User: The target is a YbjN domain-containing protein from Acidithiobacillus ferrivorans.

Target sequence: MRLLSEEEITLDVIRDVLKNVCHQVVEEDGSLWVSDESVSVGKKDGDSIVTFSFFIALPEHVDESTVRNVTLHCNDRYMFCKTIARDGYLEMYYQLDVAGGIFAHNIIHSIRRTSKIATGIVERLDALDLLNSGES

Starting nanobody, numbered sequentially along the chain: EVKLVESGGGLVQPGGSLRLSCAASGSISNFPFMGWYRQTPGKQRDLVADIYANGLTRYGDSVKGRFTISRDNTKNTVYLQMNSLKPEDTAVYYCYGLSPSPTDYWGQGTQVTVSS

Structure prediction before any mutation:
Amino acid sequence: MRLLSEEEITLDVIRDVLKNVCHQVVEEDGSLWVSDESVSVGKKDGDSIVTFSFFIALPEHVDESTVRNVTLHCNDRYMFCKTIARDGYLEMYYQLDVAGGIFAHNIIHSIRRTSKIATGIVERLDALDLLNSGES
Amino acid sequence: EVKLVESGGGLVQPGGSLRLSCAASGSISNFPFMGWYRQTPGKQRDLVADIYANGLTRYGDSVKGRFTISRDNTKNTVYLQMNSLKPEDTAVYYCYGLSPSPTDYWGQGTQVTVSS
């Protein structure tokens, strides 16, 4: 178990931590893509916030009011993250403050938690779609 | 920039099978999700199936148990195996993907016709 100082917590170090536990990681325009978890990891230099994002497909025909109701429901049901509507998809993100340092395992767990919550949202969206067709 | 090209469509008898392929001109390993939509004339595009980078899949109700989506990142290709085809599956099938930048990509479509 490795404690990382705040200054050590860069995308390069995060990439190395993730590779050490055999995650598939690709660098993408100032972020890391953890492909086996479907999670994007962002951190700006000089910032103590690490952001973990999962992108969720929206059906093309879903109207704006349904999207608003779905996002409200997701934010009420799932803690520790924020779900927001973007143009054609939902973004679910989780932010970790690493001021003062953090254990490397907390970064690994944050990625896995983000993926798990987002999976639950995708499954819940299917259930909501079924409820809307018969009862909502 | 990524270009998506569908193949494998055609005419098939009811009960038959087809396998659609969506070949990408670049890497899809960082696409959060990819999938298939279908459209019949005069109707909206319907979700057939999608697949996430982490392997999560989603299927439209009318195709569950008959269709299987899969993803091969080493070949930059997404597949749709369609079994037990019915006349109602007749449509133009479109490949779709979101890049992490994010940018929507759509293929031009491939015709599937299920008729005796």

Model: All structures and outcomes here are computed predictions, with no experimental check.

User: Tag the nanobody's phenylalanine 31 to methionine variant as better, worse or a tie.

Model: Worse, by prediction. Both side chains only graze the target's Trp33 from CDR1. The nanobody's Arg58 and Pro100 gain contacts with the target's Leu131 and Trp33, so the contacts don't explain the decline.

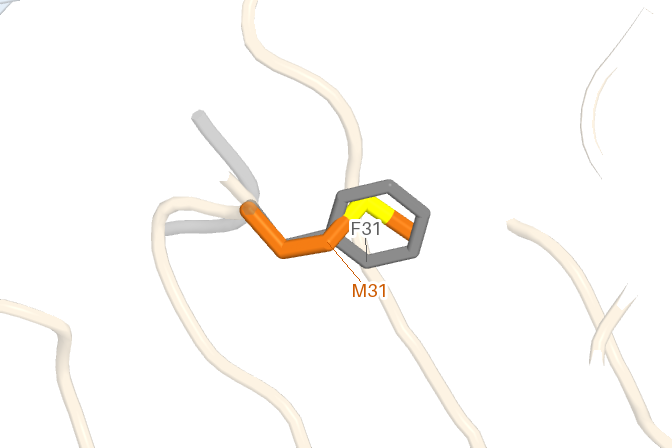
Phenylalanine 31 to methionine, with no target residue near enough to draw; close-ups show old side chains in gray, new ones in orange and target residues in blue. These views use one predicted model apiece and draw its polar contacts as dashes; the description keeps to bonds found in a majority of the models.

User: Say what phenylalanine 31 to threonine does to the interaction with the target.

Model: It is predicted to loosen it, despite new contacts elsewhere. Threonine also just brushes the target's Trp33. With both replacements losing, Phe31 may help shape its own loop.

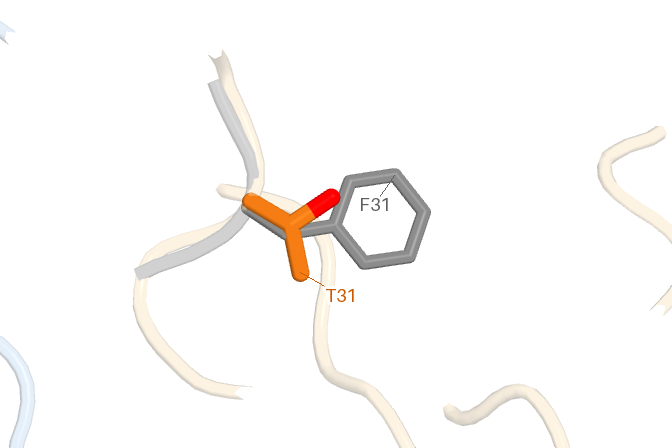
Phenylalanine 31 to threonine, with no target residue in drawing range.

User: Should I expect tyrosine 52 to arginine to boost binding?

Model: No, expect a steep decline. In CDR2, Tyr52 rests against the target's Phe54, Ile56 and Val122 and hydrogen-bonds to the Ala57 backbone. Arginine leaves no reliable pose, perhaps because a flexible, charged side chain suits that hydrophobic patch poorly.

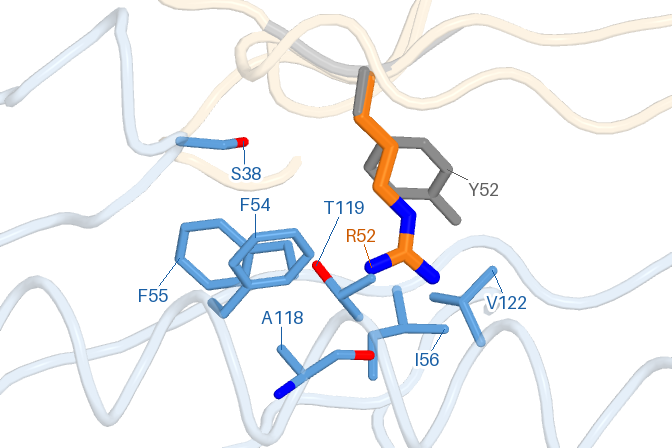
Tyrosine 52 to arginine, overlaid on the parent pose near the target's Phe54, Ile56 and Val122.

User: Is asparagine 30 to aspartate better, worse or a tie?

Model: Worse in the predictions, with an uncertain pose. Asn30 in CDR1 lies against the target's Trp33 and hydrogen-bonds to Glu28. Aspartate loses the donor group and would probably repel that glutamate.

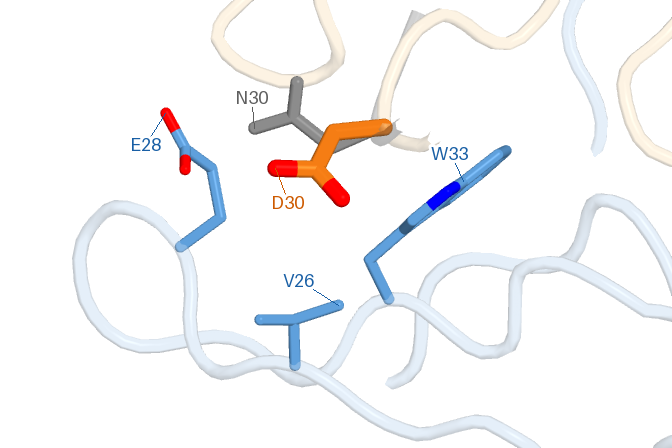
Asparagine 30 to aspartate, beside the target's Val26, Glu28 and Trp33.

User: What does arginine 58 to leucine do to the interaction?

Model: It loosens it greatly in the model. Arg58 in CDR2 hydrogen-bonds to the target's Ala57 backbone and leans on Asp126. Leucine cannot make that bond, and with no dependable pose there is no sign of what it offers instead.

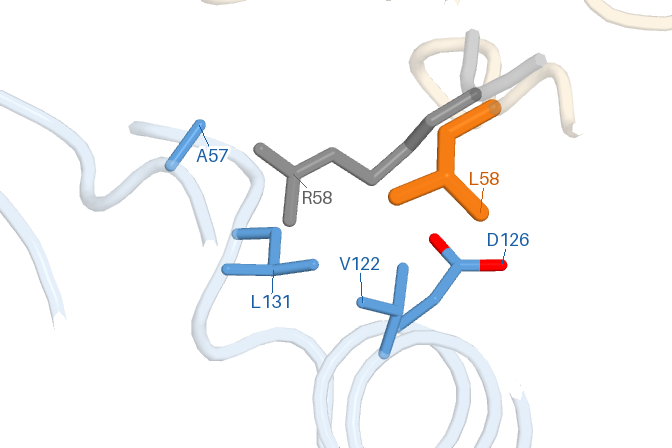
Arginine 58 to leucine, with the target's Ala57, Val122, Asp126 and Leu131.

User: Should I expect a boost from arginine 58 to tyrosine?

Model: No, expect a decline. The backbone hydrogen bond goes, and the ring only skims the target's Val122, Asp126 and Leu131, suggesting a poor fit. New framework contacts with the target's Pro59 and His61 apparently don't compensate.

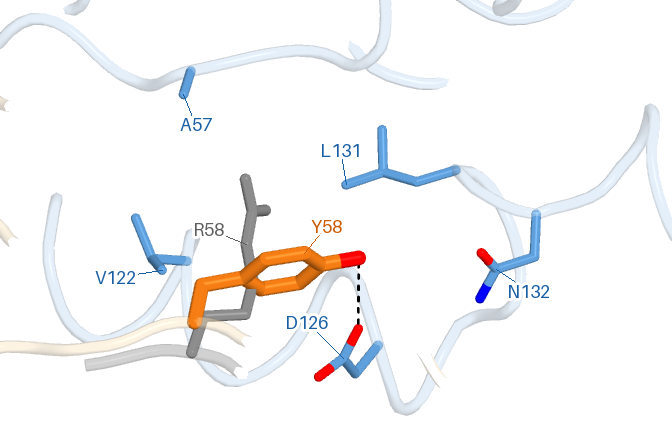
Arginine 58 to tyrosine, near the target's Ala57, Val122, Asp126 and Leu131.

User: How would you tag phenylalanine 33 to leucine?

Model: Predicted far worse. Phe33 in CDR1 nestles among the target's Phe55, Ile56, Ala57 and Tyr89. With leucine, the nanobody has no convincing placement, so this site probably needs the broad aromatic ring as well as hydrophobicity.

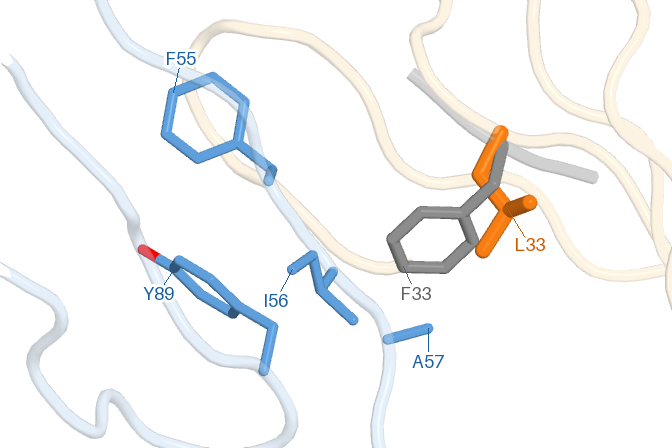
Phenylalanine 33 to leucine, among the target's Phe55, Ile56, Ala57 and Tyr89.

User: Say what arginine 58 to glutamine plus leucine 98 to methionine does.

Model: The pair is predicted to loosen the interaction and leaves the pose in doubt. It replaces both the arginine that bonds to the target's Ala57 and the CDR3 leucine that sits against the target's Tyr89. Either replacement could be responsible.

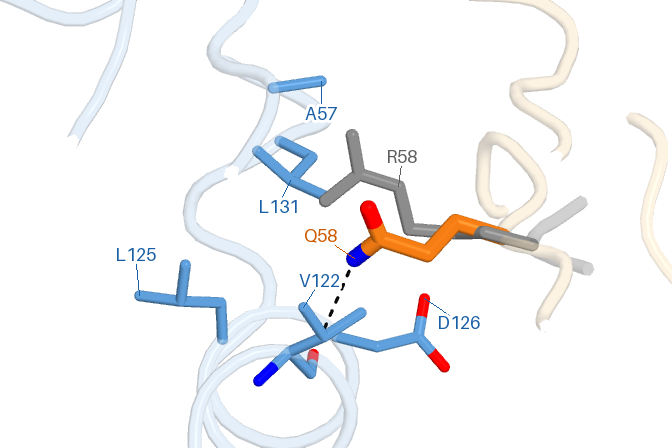
Arginine 58 to glutamine, near the target's Ala57, Val122, Asp126 and Leu131.

User: Would arginine 58 to isoleucine boost binding?

Model: Yes, a boost is predicted. Ile58 gives up the backbone hydrogen bond but settles against the target's Val122, Asp126 and Leu131. The nanobody's Ser29 and Asn54 also gain hydrogen bonds to the target's Ser35 and Thr119, respectively. Since leucine fares so badly, isoleucine's branching close to the backbone probably matters. This becomes the parent sequence.

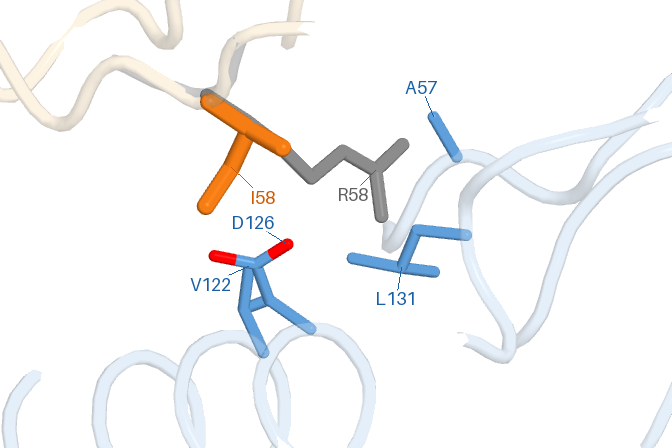
Arginine 58 to isoleucine, with the target's Ala57, Val122, Asp126 and Leu131.

User: Give proline 32 to aspartate a tag.

Model: Far worse, as computed, with no trustworthy pose. Pro32 in CDR1 lies against the target's Trp33 and Phe55, and its backbone hydrogen-bonds to Ser38. Aspartate likely puts a charge against those rings while making the loop less rigid.

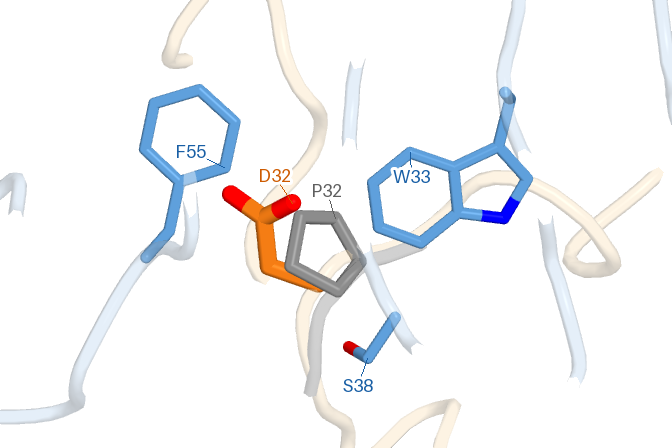
Proline 32 to aspartate, overlaid on the parent pose by the target's Trp33, Ser38 and Phe55.

User: What happens to the interaction with serine 29 to arginine and leucine 98 to asparagine?

Model: It loosens sharply in the prediction, and the pose is unresolved. In the parent, Ser29 of CDR1 makes backbone hydrogen bonds with the target's Trp33 and Ser35, while Leu98 contacts the target's Phe55 and Tyr89. A polar asparagine may suit those rings badly, but the two effects cannot be separated.

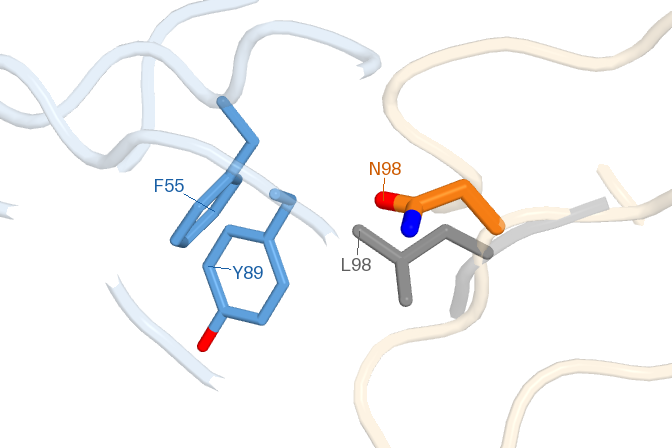
Leucine 98 to asparagine, overlaid on the parent pose by the target's Phe55 and Tyr89.

User: Should I expect tyrosine 59 to asparagine to boost binding?

Model: No, expect a decline. Tyr59 in CDR2 has only a glancing contact with the target's Asp126, and asparagine has similarly faint ones with Asp126 and Asn132. These contacts don't account for the loss.

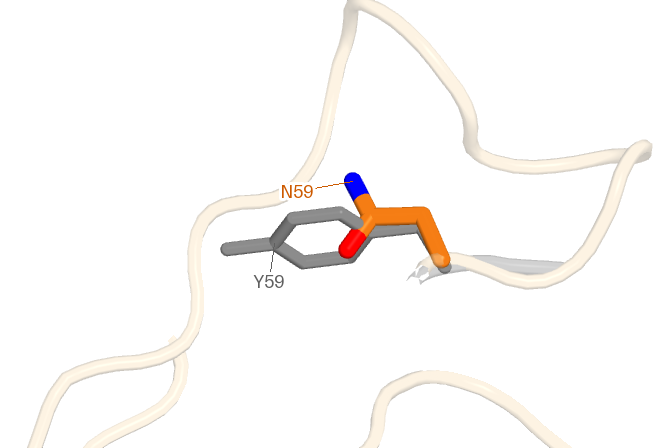
Tyrosine 59 to asparagine, with no target residue close enough to show.

User: Tag the variant combining serine 29 to aspartate with proline 100 to isoleucine.

Model: Far better, by prediction. In CDR3, Pro100 hardly reaches the target's Phe55, whereas Ile100 packs against Glu28, Trp33 and Phe55. The nanobody's Asp29 keeps the backbone hydrogen bond to Trp33 but drops the one to Ser35. Fuller coverage of the aromatic rings is a plausible cause, though neither replacement is tested alone. Both join the parent sequence.

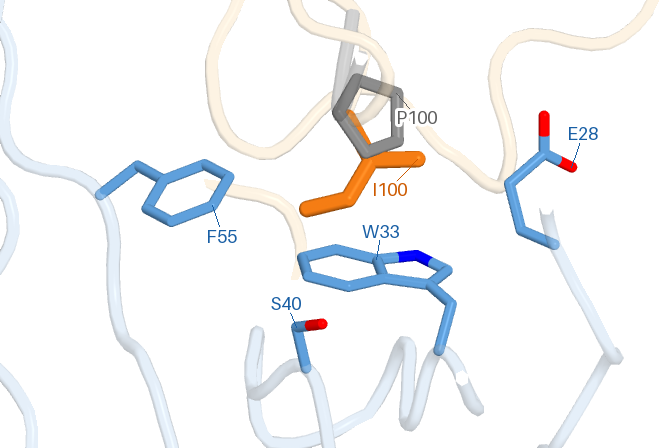
Proline 100 to isoleucine, with the target's Glu28, Trp33, Ser40 and Phe55.

User: Say what tyrosine 52 to asparagine plus serine 101 to histidine does.

Model: It loosens the modelled interaction severely, leaving no credible pose. Ser101 in CDR3 only brushes the target's Glu28 and Asp29, while Tyr52 covers the patch around the target's Phe54, Ile56 and Val122. Losing that ring is the likelier cause, given the arginine result, but histidine may contribute.

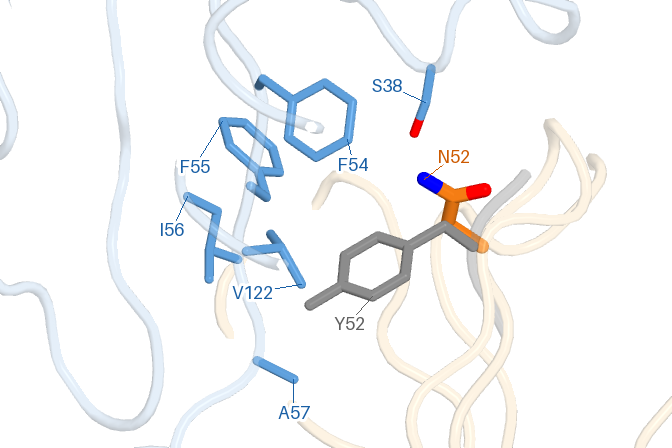
Tyrosine 52 to asparagine, overlaid on the parent pose near the target's Phe54, Ile56, Ala57 and Val122.

User: Should I expect aspartate 104 to tyrosine to boost binding?

Model: Yes, a boost is likely in the model. Asp104 in CDR3 has no lasting contact with the target. Tyr104 rests on the target's Gly88 and Tyr89 and hydrogen-bonds to the Gly88 backbone, so its longer reach and ring seem to extend the interface. It joins the parent sequence.

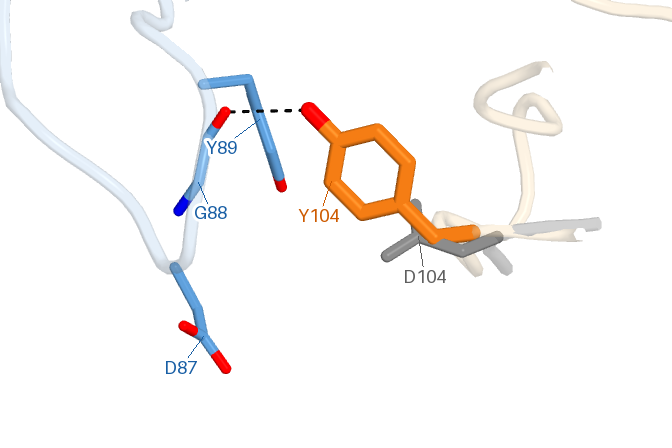
Aspartate 104 to tyrosine, beside the target's Asp87, Gly88 and Tyr89.

User: Which design is best overall, and what does this target want?

Model: The best carries serine 29 to aspartate, arginine 58 to isoleucine, proline 100 to isoleucine and aspartate 104 to tyrosine. It is predicted to be far better than the start, with a confidently modelled interface.

Final sequence: EVKLVESGGGLVQPGGSLRLSCAASGSIDNFPFMGWYRQTPGKQRDLVADIYANGLTIYGDSVKGRFTISRDNTKNTVYLQMNSLKPEDTAVYYCYGLSISPTYYWGQGTQVTVSS

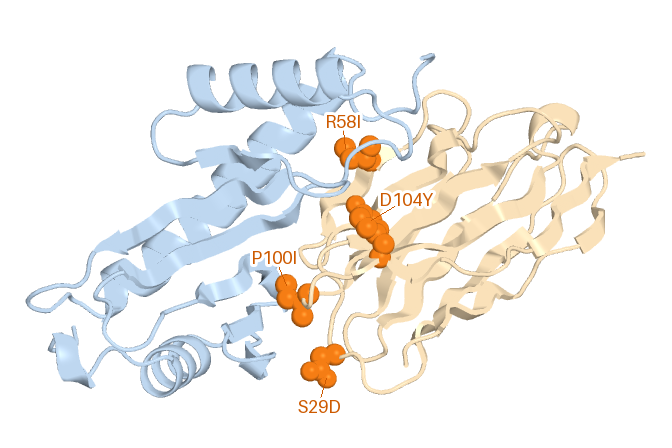
The final complex, with the target in pale blue, the nanobody in pale orange and side chains that differ from the start as orange spheres.

The predictions favor close-fitting hydrophobic and aromatic side chains over the target's Trp33, Phe55 and Tyr89, supplied by the nanobody's Pro32, Phe33, Leu98, Ile100 and Tyr104. A second patch, around the target's Ile56, Val122 and Leu131, favors the nanobody's Tyr52 and Ile58. Polar anchors complete the fit: Asn30 bonds to the target's Glu28, Tyr52 and Tyr104 bond to its backbone, and framework Arg45 forms a salt bridge with its Glu60.

On the nanobody, the predictions argue against aspartate at 30 or 32, losing the rings at 33 or 52, and leucine or tyrosine at 58. They also favor keeping Phe31 and Tyr59, even though those residues make so little contact with the target.